# Minibinder design against a Trueperaceae DUF2384 protein

The binder covers a target surface made of an acidic stretch, an exposed loop and a neighboring helix with both nonpolar and basic side chains. The target is a DUF2384 domain-containing protein from Trueperaceae, possibly just one domain of it.

Target sequence: MTTWSCYVDHMDAFHPPAPRPHGVLHDLGLDPAPSELIAAVKAGIETRVFVDLARRLGVSEAHLAEVAGIAPSTLTRRKRSGTLVPAESEHVLRLAALFERATQVFEDEGDAADWLRTPNLALGDVAPLAMADTELGAREVDDLLGRIEHGVYS

Starting binder, 71 residues: QSGKLSYEEFREILRRIYESPDPKIKQIAEIVQAKYPRLFREGLTREELRQELQKYFEQRGLDDFEQYFDQ

Binder helix 1 lies along the target loop around L121, helix 2 runs from that loop to F106 and the L144–G151 helix, and helix 3 faces D111 and D114. All structures and effects on binding here are computational judgments from modelled interfaces, not measurements.

Each candidate mutates the template, the best design so far, and is compared with it. Mutations are always the binder's, and their contact partners are the target's.

## The central loop and the binder's periphery

Q33L/Q59I comes out behind in the prediction. On helix 2, Q33 hydrogen-bonds to N120 and the L121 backbone, whereas leucine keeps only nonpolar contact with L121. I59, on helix 4, just grazes S154. The lost polar anchoring is a likely cost.

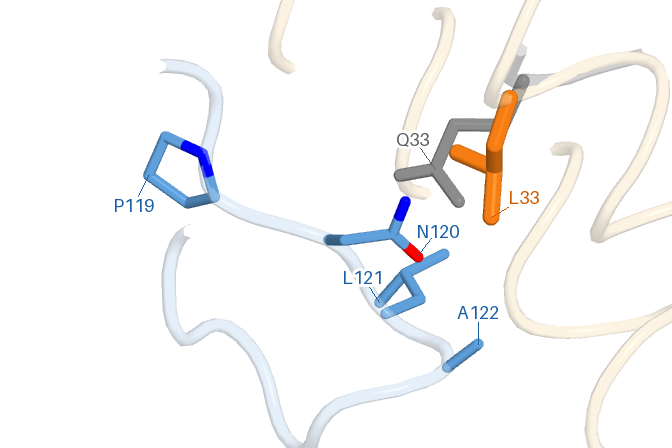
Q33L near target P119, N120, L121 and A122, with the old side chain gray, the new one orange and target residues blue. The close-ups each come from a single predicted structure, whose polar contacts are dashed; the text follows the consensus of the predictions, so the two can differ.

L39F/Y56Q is computed to be favorable and becomes the template. Neither position, on helices 3 and 4, holds a lasting contact before or after, so the effect may be indirect. Elsewhere, binder Q33 trades its N120 hydrogen bond for one to the P119 backbone, and binder R38 gains a salt bridge to D108.

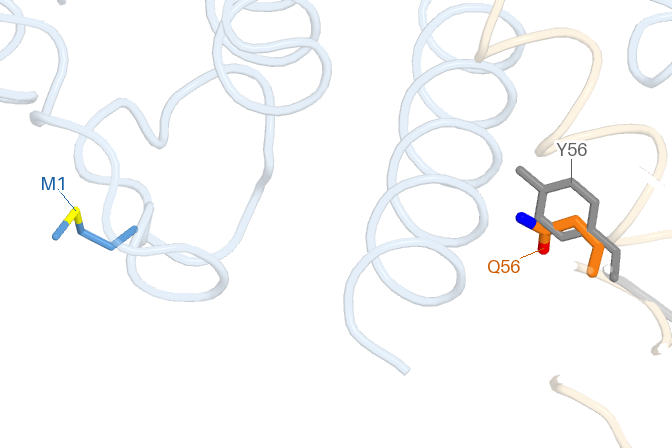
Y56Q with target M1.

## Helix 2 and its neighbors

For Q27F/E30D, the predicted effect is strongly negative. Phenylalanine rests against G151 and Y153 but gives up the hydrogen bond from Q27 to the R147 backbone. The shorter D30 still touches L144 but loses A122 and the R147 salt bridge. Both changes thus loosen the modelled hold on R147.

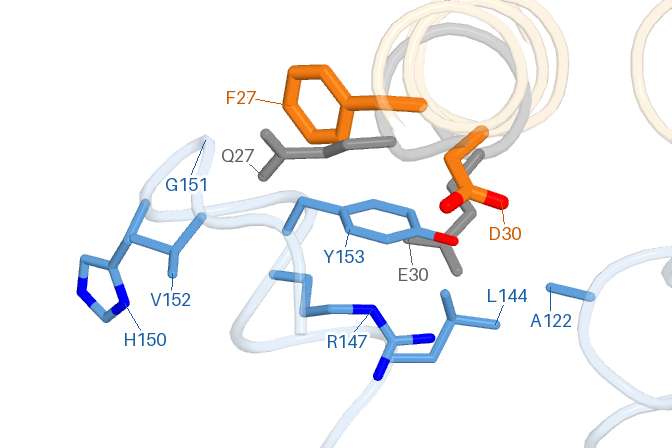
E30D and Q27F near target A122, L144, R147, G151 and Y153.

E30Y/A34D/R38P is heavily disfavored by the calculation. The binder adopts a different pose, without the salt bridges from E30 to R147 and from R38 to D108 and D111. D34 hydrogen-bonds to Y153, but brings a charge to a position that sat against nonpolar F106 and I148. Any of these could be responsible.

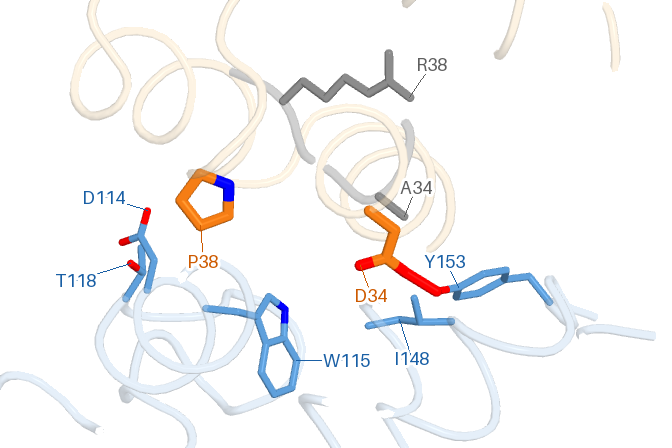
R38P and A34D near target D114, W115, T118, I148 and Y153, with the old binder laid onto the new pose.

R15M/E30D/I31E falls far behind in the prediction. M15, on helix 1, still meets L121, and D30 keeps the R147 salt bridge this time, though it again loses A122. E31 puts a carboxylate where isoleucine covered G151, which may carry a desolvation cost.

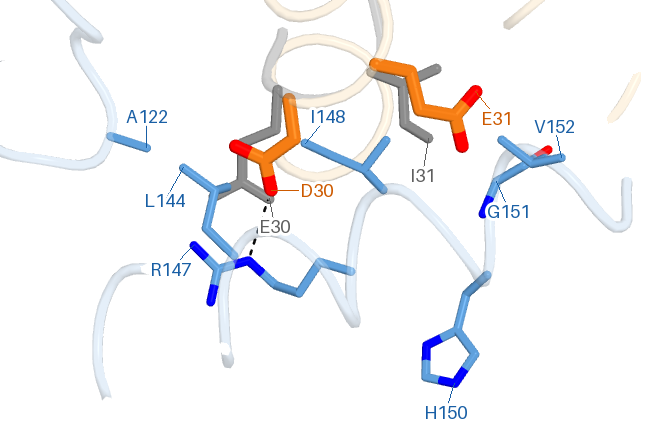
E30D and I31E near target A122, L144, R147, I148 and G151.

L14K/Q27P is computed to be very unfavorable, and the model cannot place the binder reliably. Lysine adds charge at a nonpolar helix 1 position beside L121. Proline cannot reproduce the side-chain hydrogen bond to R147 and may distort helix 2.

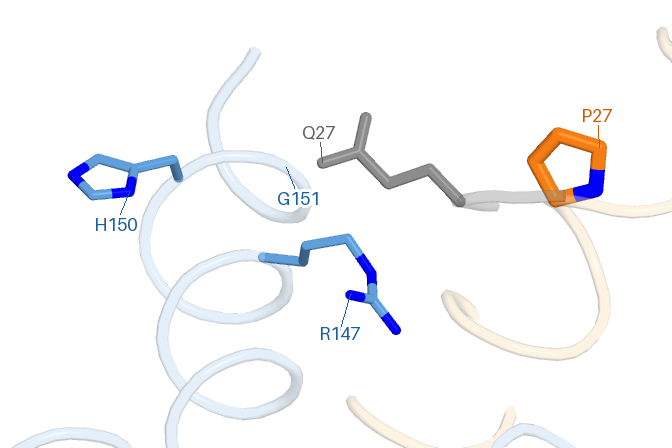
Q27P near target R147, H150 and G151.

## The nonpolar patch and the acidic stretch

The predicted effect of A34S/R38N is negative. Serine retains alanine's contacts with F106 and I148 and adds a hydrogen bond to W115. Neutral N38 only brushes D111 and D114, so losing arginine's salt bridges is the more evident cost.

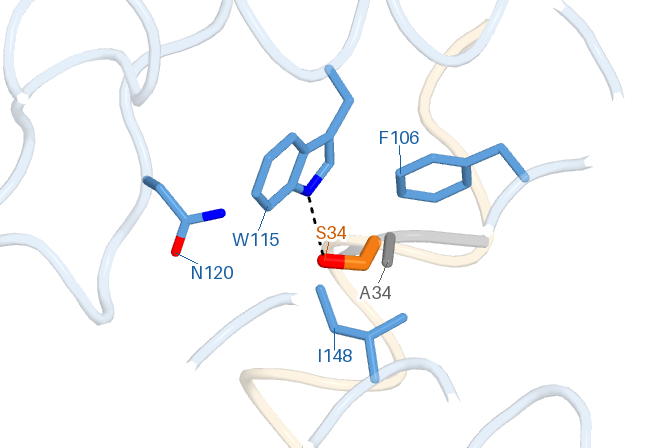
A34S near target F106, W115, N120 and I148.

L14Y/P37Y comes out well behind in the prediction, with no dependable binding arrangement. L14 lightly touched L121, and P37, on helix 3, lay against D111. Either site may lack room for an aromatic ring.

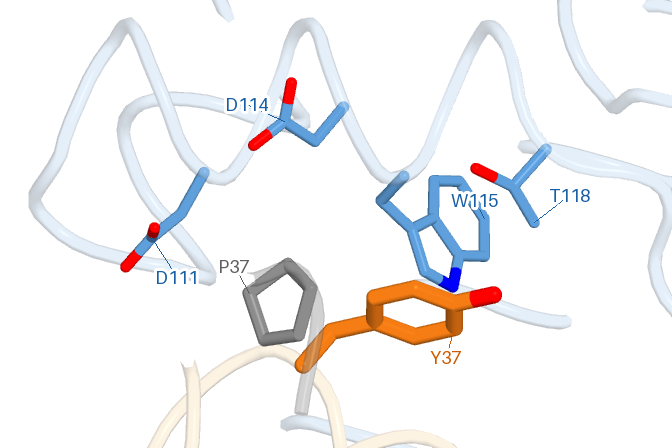
P37Y near target D111, D114, W115 and T118.

The calculation strongly disfavors L14F/A34G, again leaving the binder's placement uncertain. Phenylalanine keeps position 14 nonpolar but enlarges it, while glycine removes the methyl group facing F106 and I148 and tends to weaken helices.

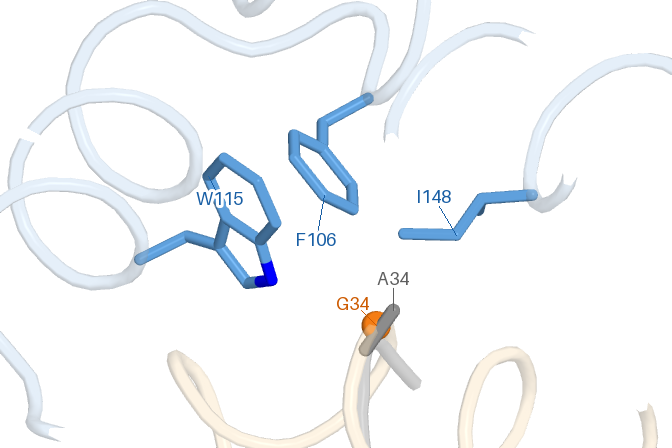
A34G near target F106, W115 and I148.

E30S/R41L has a large negative predicted effect and yields no trustworthy complex. Neither replacement can form the old salt bridges, from E30 to R147 and from helix 3's R41 to D111 and D114. Charge pairing at one or both sites probably matters.

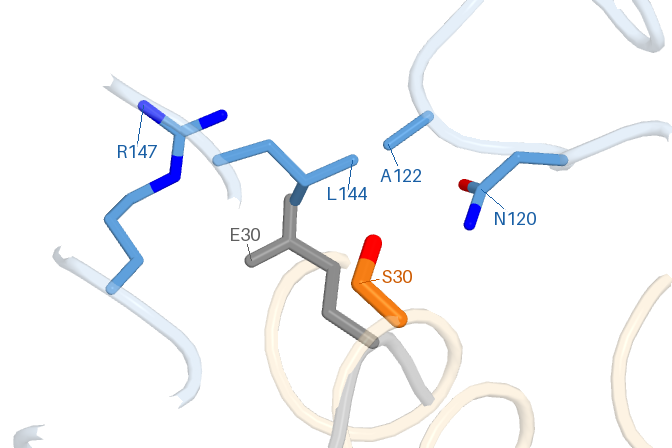
E30S near target N120, A122, L144 and R147.

Y7F/A34G/R41E is computed to be highly unfavorable. F7, on helix 1, settles against T118, which tyrosine only skimmed. However, G34 makes only faint contact with the F106 patch, and E41 replaces attraction to the aspartates with a like charge beside D114.

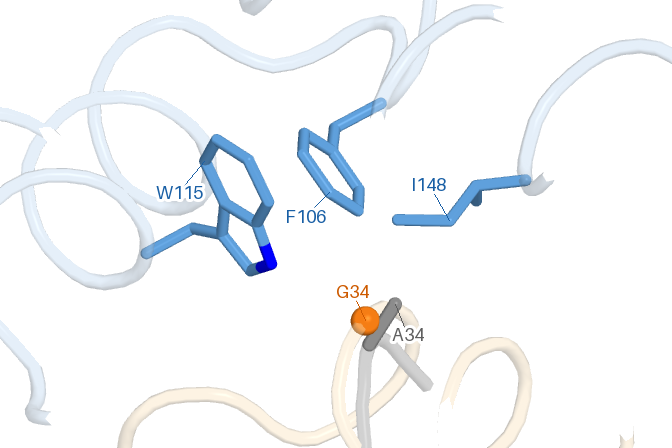
A34G near target F106, W115 and I148.

## Helices 1 and 3 along the loop and acidic stretch

R11Y/Q27R comes out ahead in the prediction and is carried forward as the template. On helix 1, R11 formed a salt bridge with D125 and a hydrogen bond to the P119 backbone. Tyrosine instead lies across P119, L121 and D125, hydrogen-bonding to D125 and the L121 backbone. R27 only grazes R147 and S154 here, so the tyrosine's combination of ring and hydroxyl is the likelier source of the gain.

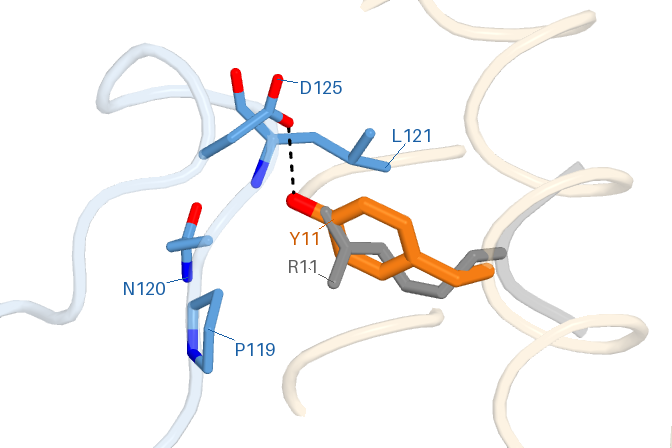
R11Y near target P119, N120, L121 and D125.

R38K/L44I is disfavored by the calculation. Lysine keeps the charge but loses arginine's salt bridges to D108 and D111, and binder R41 lets go of D114. Position 44, in a loop, stays off the interface. Arginine's reach and broad guanidinium group seem to matter beyond its charge.

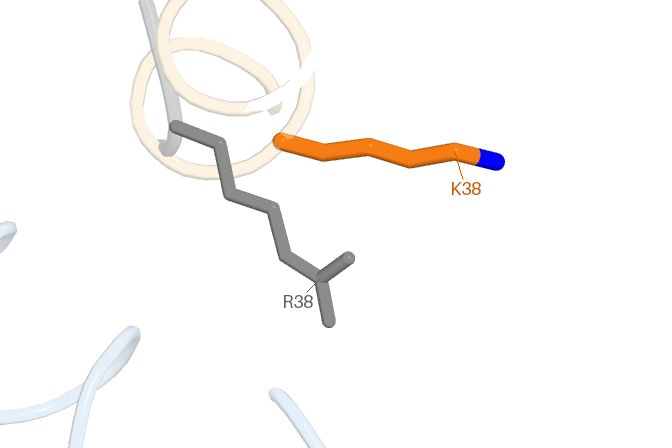
R38K with the old binder laid onto the new pose and no target residue close enough to draw.

For Y18H/P23E/R38K, the predicted effect is sharply negative. K38 again finds no stable partner, H18 on helix 1 keeps L121 but loses A122, and position 23 on helix 2 remains out of contact. The binder shifts, breaking its Y11 hydrogen bond to L121 and its E30 salt bridge to R147.

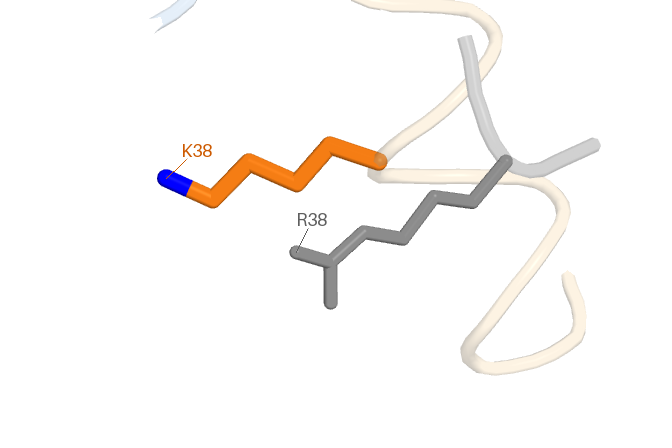
R38K with the old binder laid onto the new pose and no target residue within drawing range.

P37V/F40K/R60I is favored by the calculation and becomes the template. Proline touched F106 and D111, and valine extends this to D114 and W115. K40, on helix 3, drops phenylalanine's slight contact with T118, and position 60, on helix 4, has no regular partner before or after. A compact branched side chain at 37 plausibly fits better, though it is not tested alone.

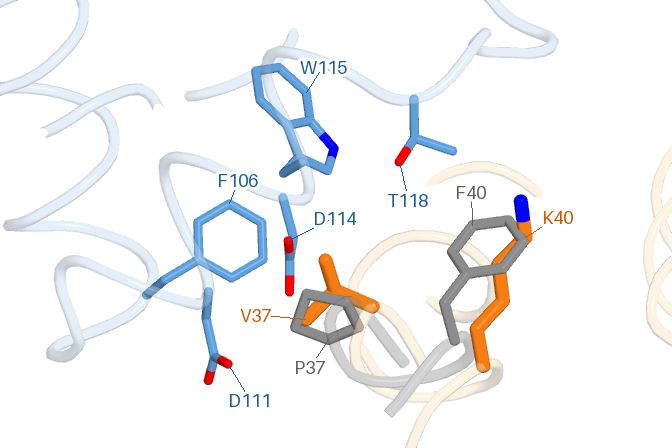
P37V and F40K near target F106, D111, D114, W115 and T118.

L14G/R15K/Q33A is computed to be very unfavorable, with no credible placement of the binder. All the replaced residues lay against L121. Glycine and alanine strip away much of that cover, and alanine cannot make Q33's hydrogen bonds to the P119 and L121 backbone.

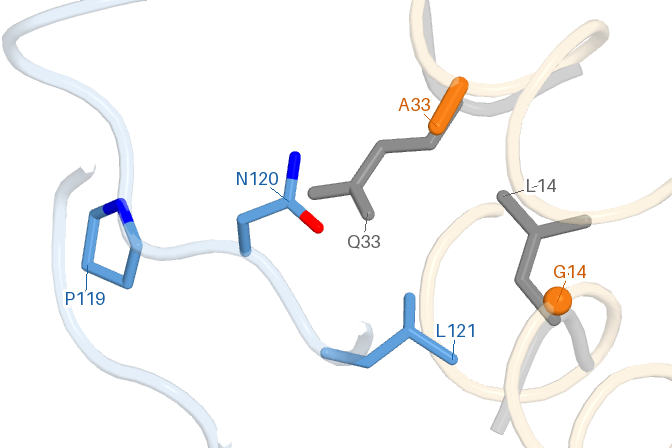
Q33A and L14G near target P119, N120 and L121.

Y11F/R15K comes out behind in the prediction. Phenylalanine still lies on the loop but lacks the hydroxyl that bonded to L121 and D125. K15 preserves arginine's salt bridge to D125 while losing contact with L121, and the binder shifts. Both losses may contribute.

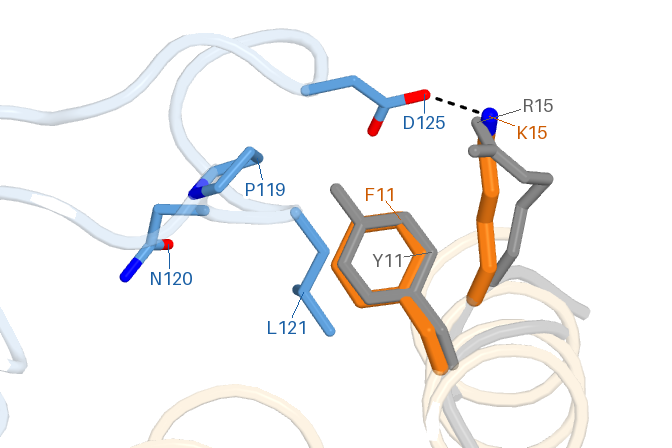
Y11F and R15K near target P119, N120, L121 and D125.

## The assembled interface

The best design carries R11Y/Q27R/P37V/L39F/F40K/Y56Q/R60I. It comes out far ahead of the start in the prediction, with a confidently modelled interface in which binder R27 hydrogen-bonds to the R147 backbone.

Final sequence: QSGKLSYEEFYEILRRIYESPDPKIKRIAEIVQAKYVRFKREGLTREELRQELQKQFEQIGLDDFEQYFDQ

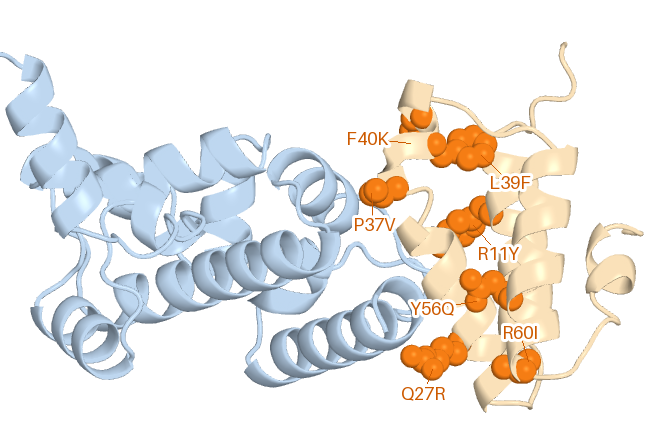
The final complex, with the target pale blue, the binder pale orange and side chains that differ from the start as orange spheres.

## What this target wants

Every candidate combines mutations, so preferences at single positions are inferences. Around the target loop, the predictions favor enclosing L121 with binder Y11, L14, R15 and Y18, while Y11 and Q33 hydrogen-bond to the backbone and Y11 and R15 engage D125. Candidates that make position 14 charged, aromatic or glycine fall far behind.

Along the target's L144–G151 helix, they favor glutamate at binder position 30, long enough to reach both A122 and R147, a hydrogen-bond donor at 27 and nonpolar isoleucine at 31. The F106 patch suits compact nonpolar residues, alanine at 34 and valine at 37. Target D108, D111 and D114 call for arginines at binder positions 38 and 41.

The calculations argue against shortening E30, removing the polar groups of Y11 or Q33, putting glycine or a polar residue at 34, placing tyrosine at 37, facing D114 with an acid, or treating lysine as equivalent to R38.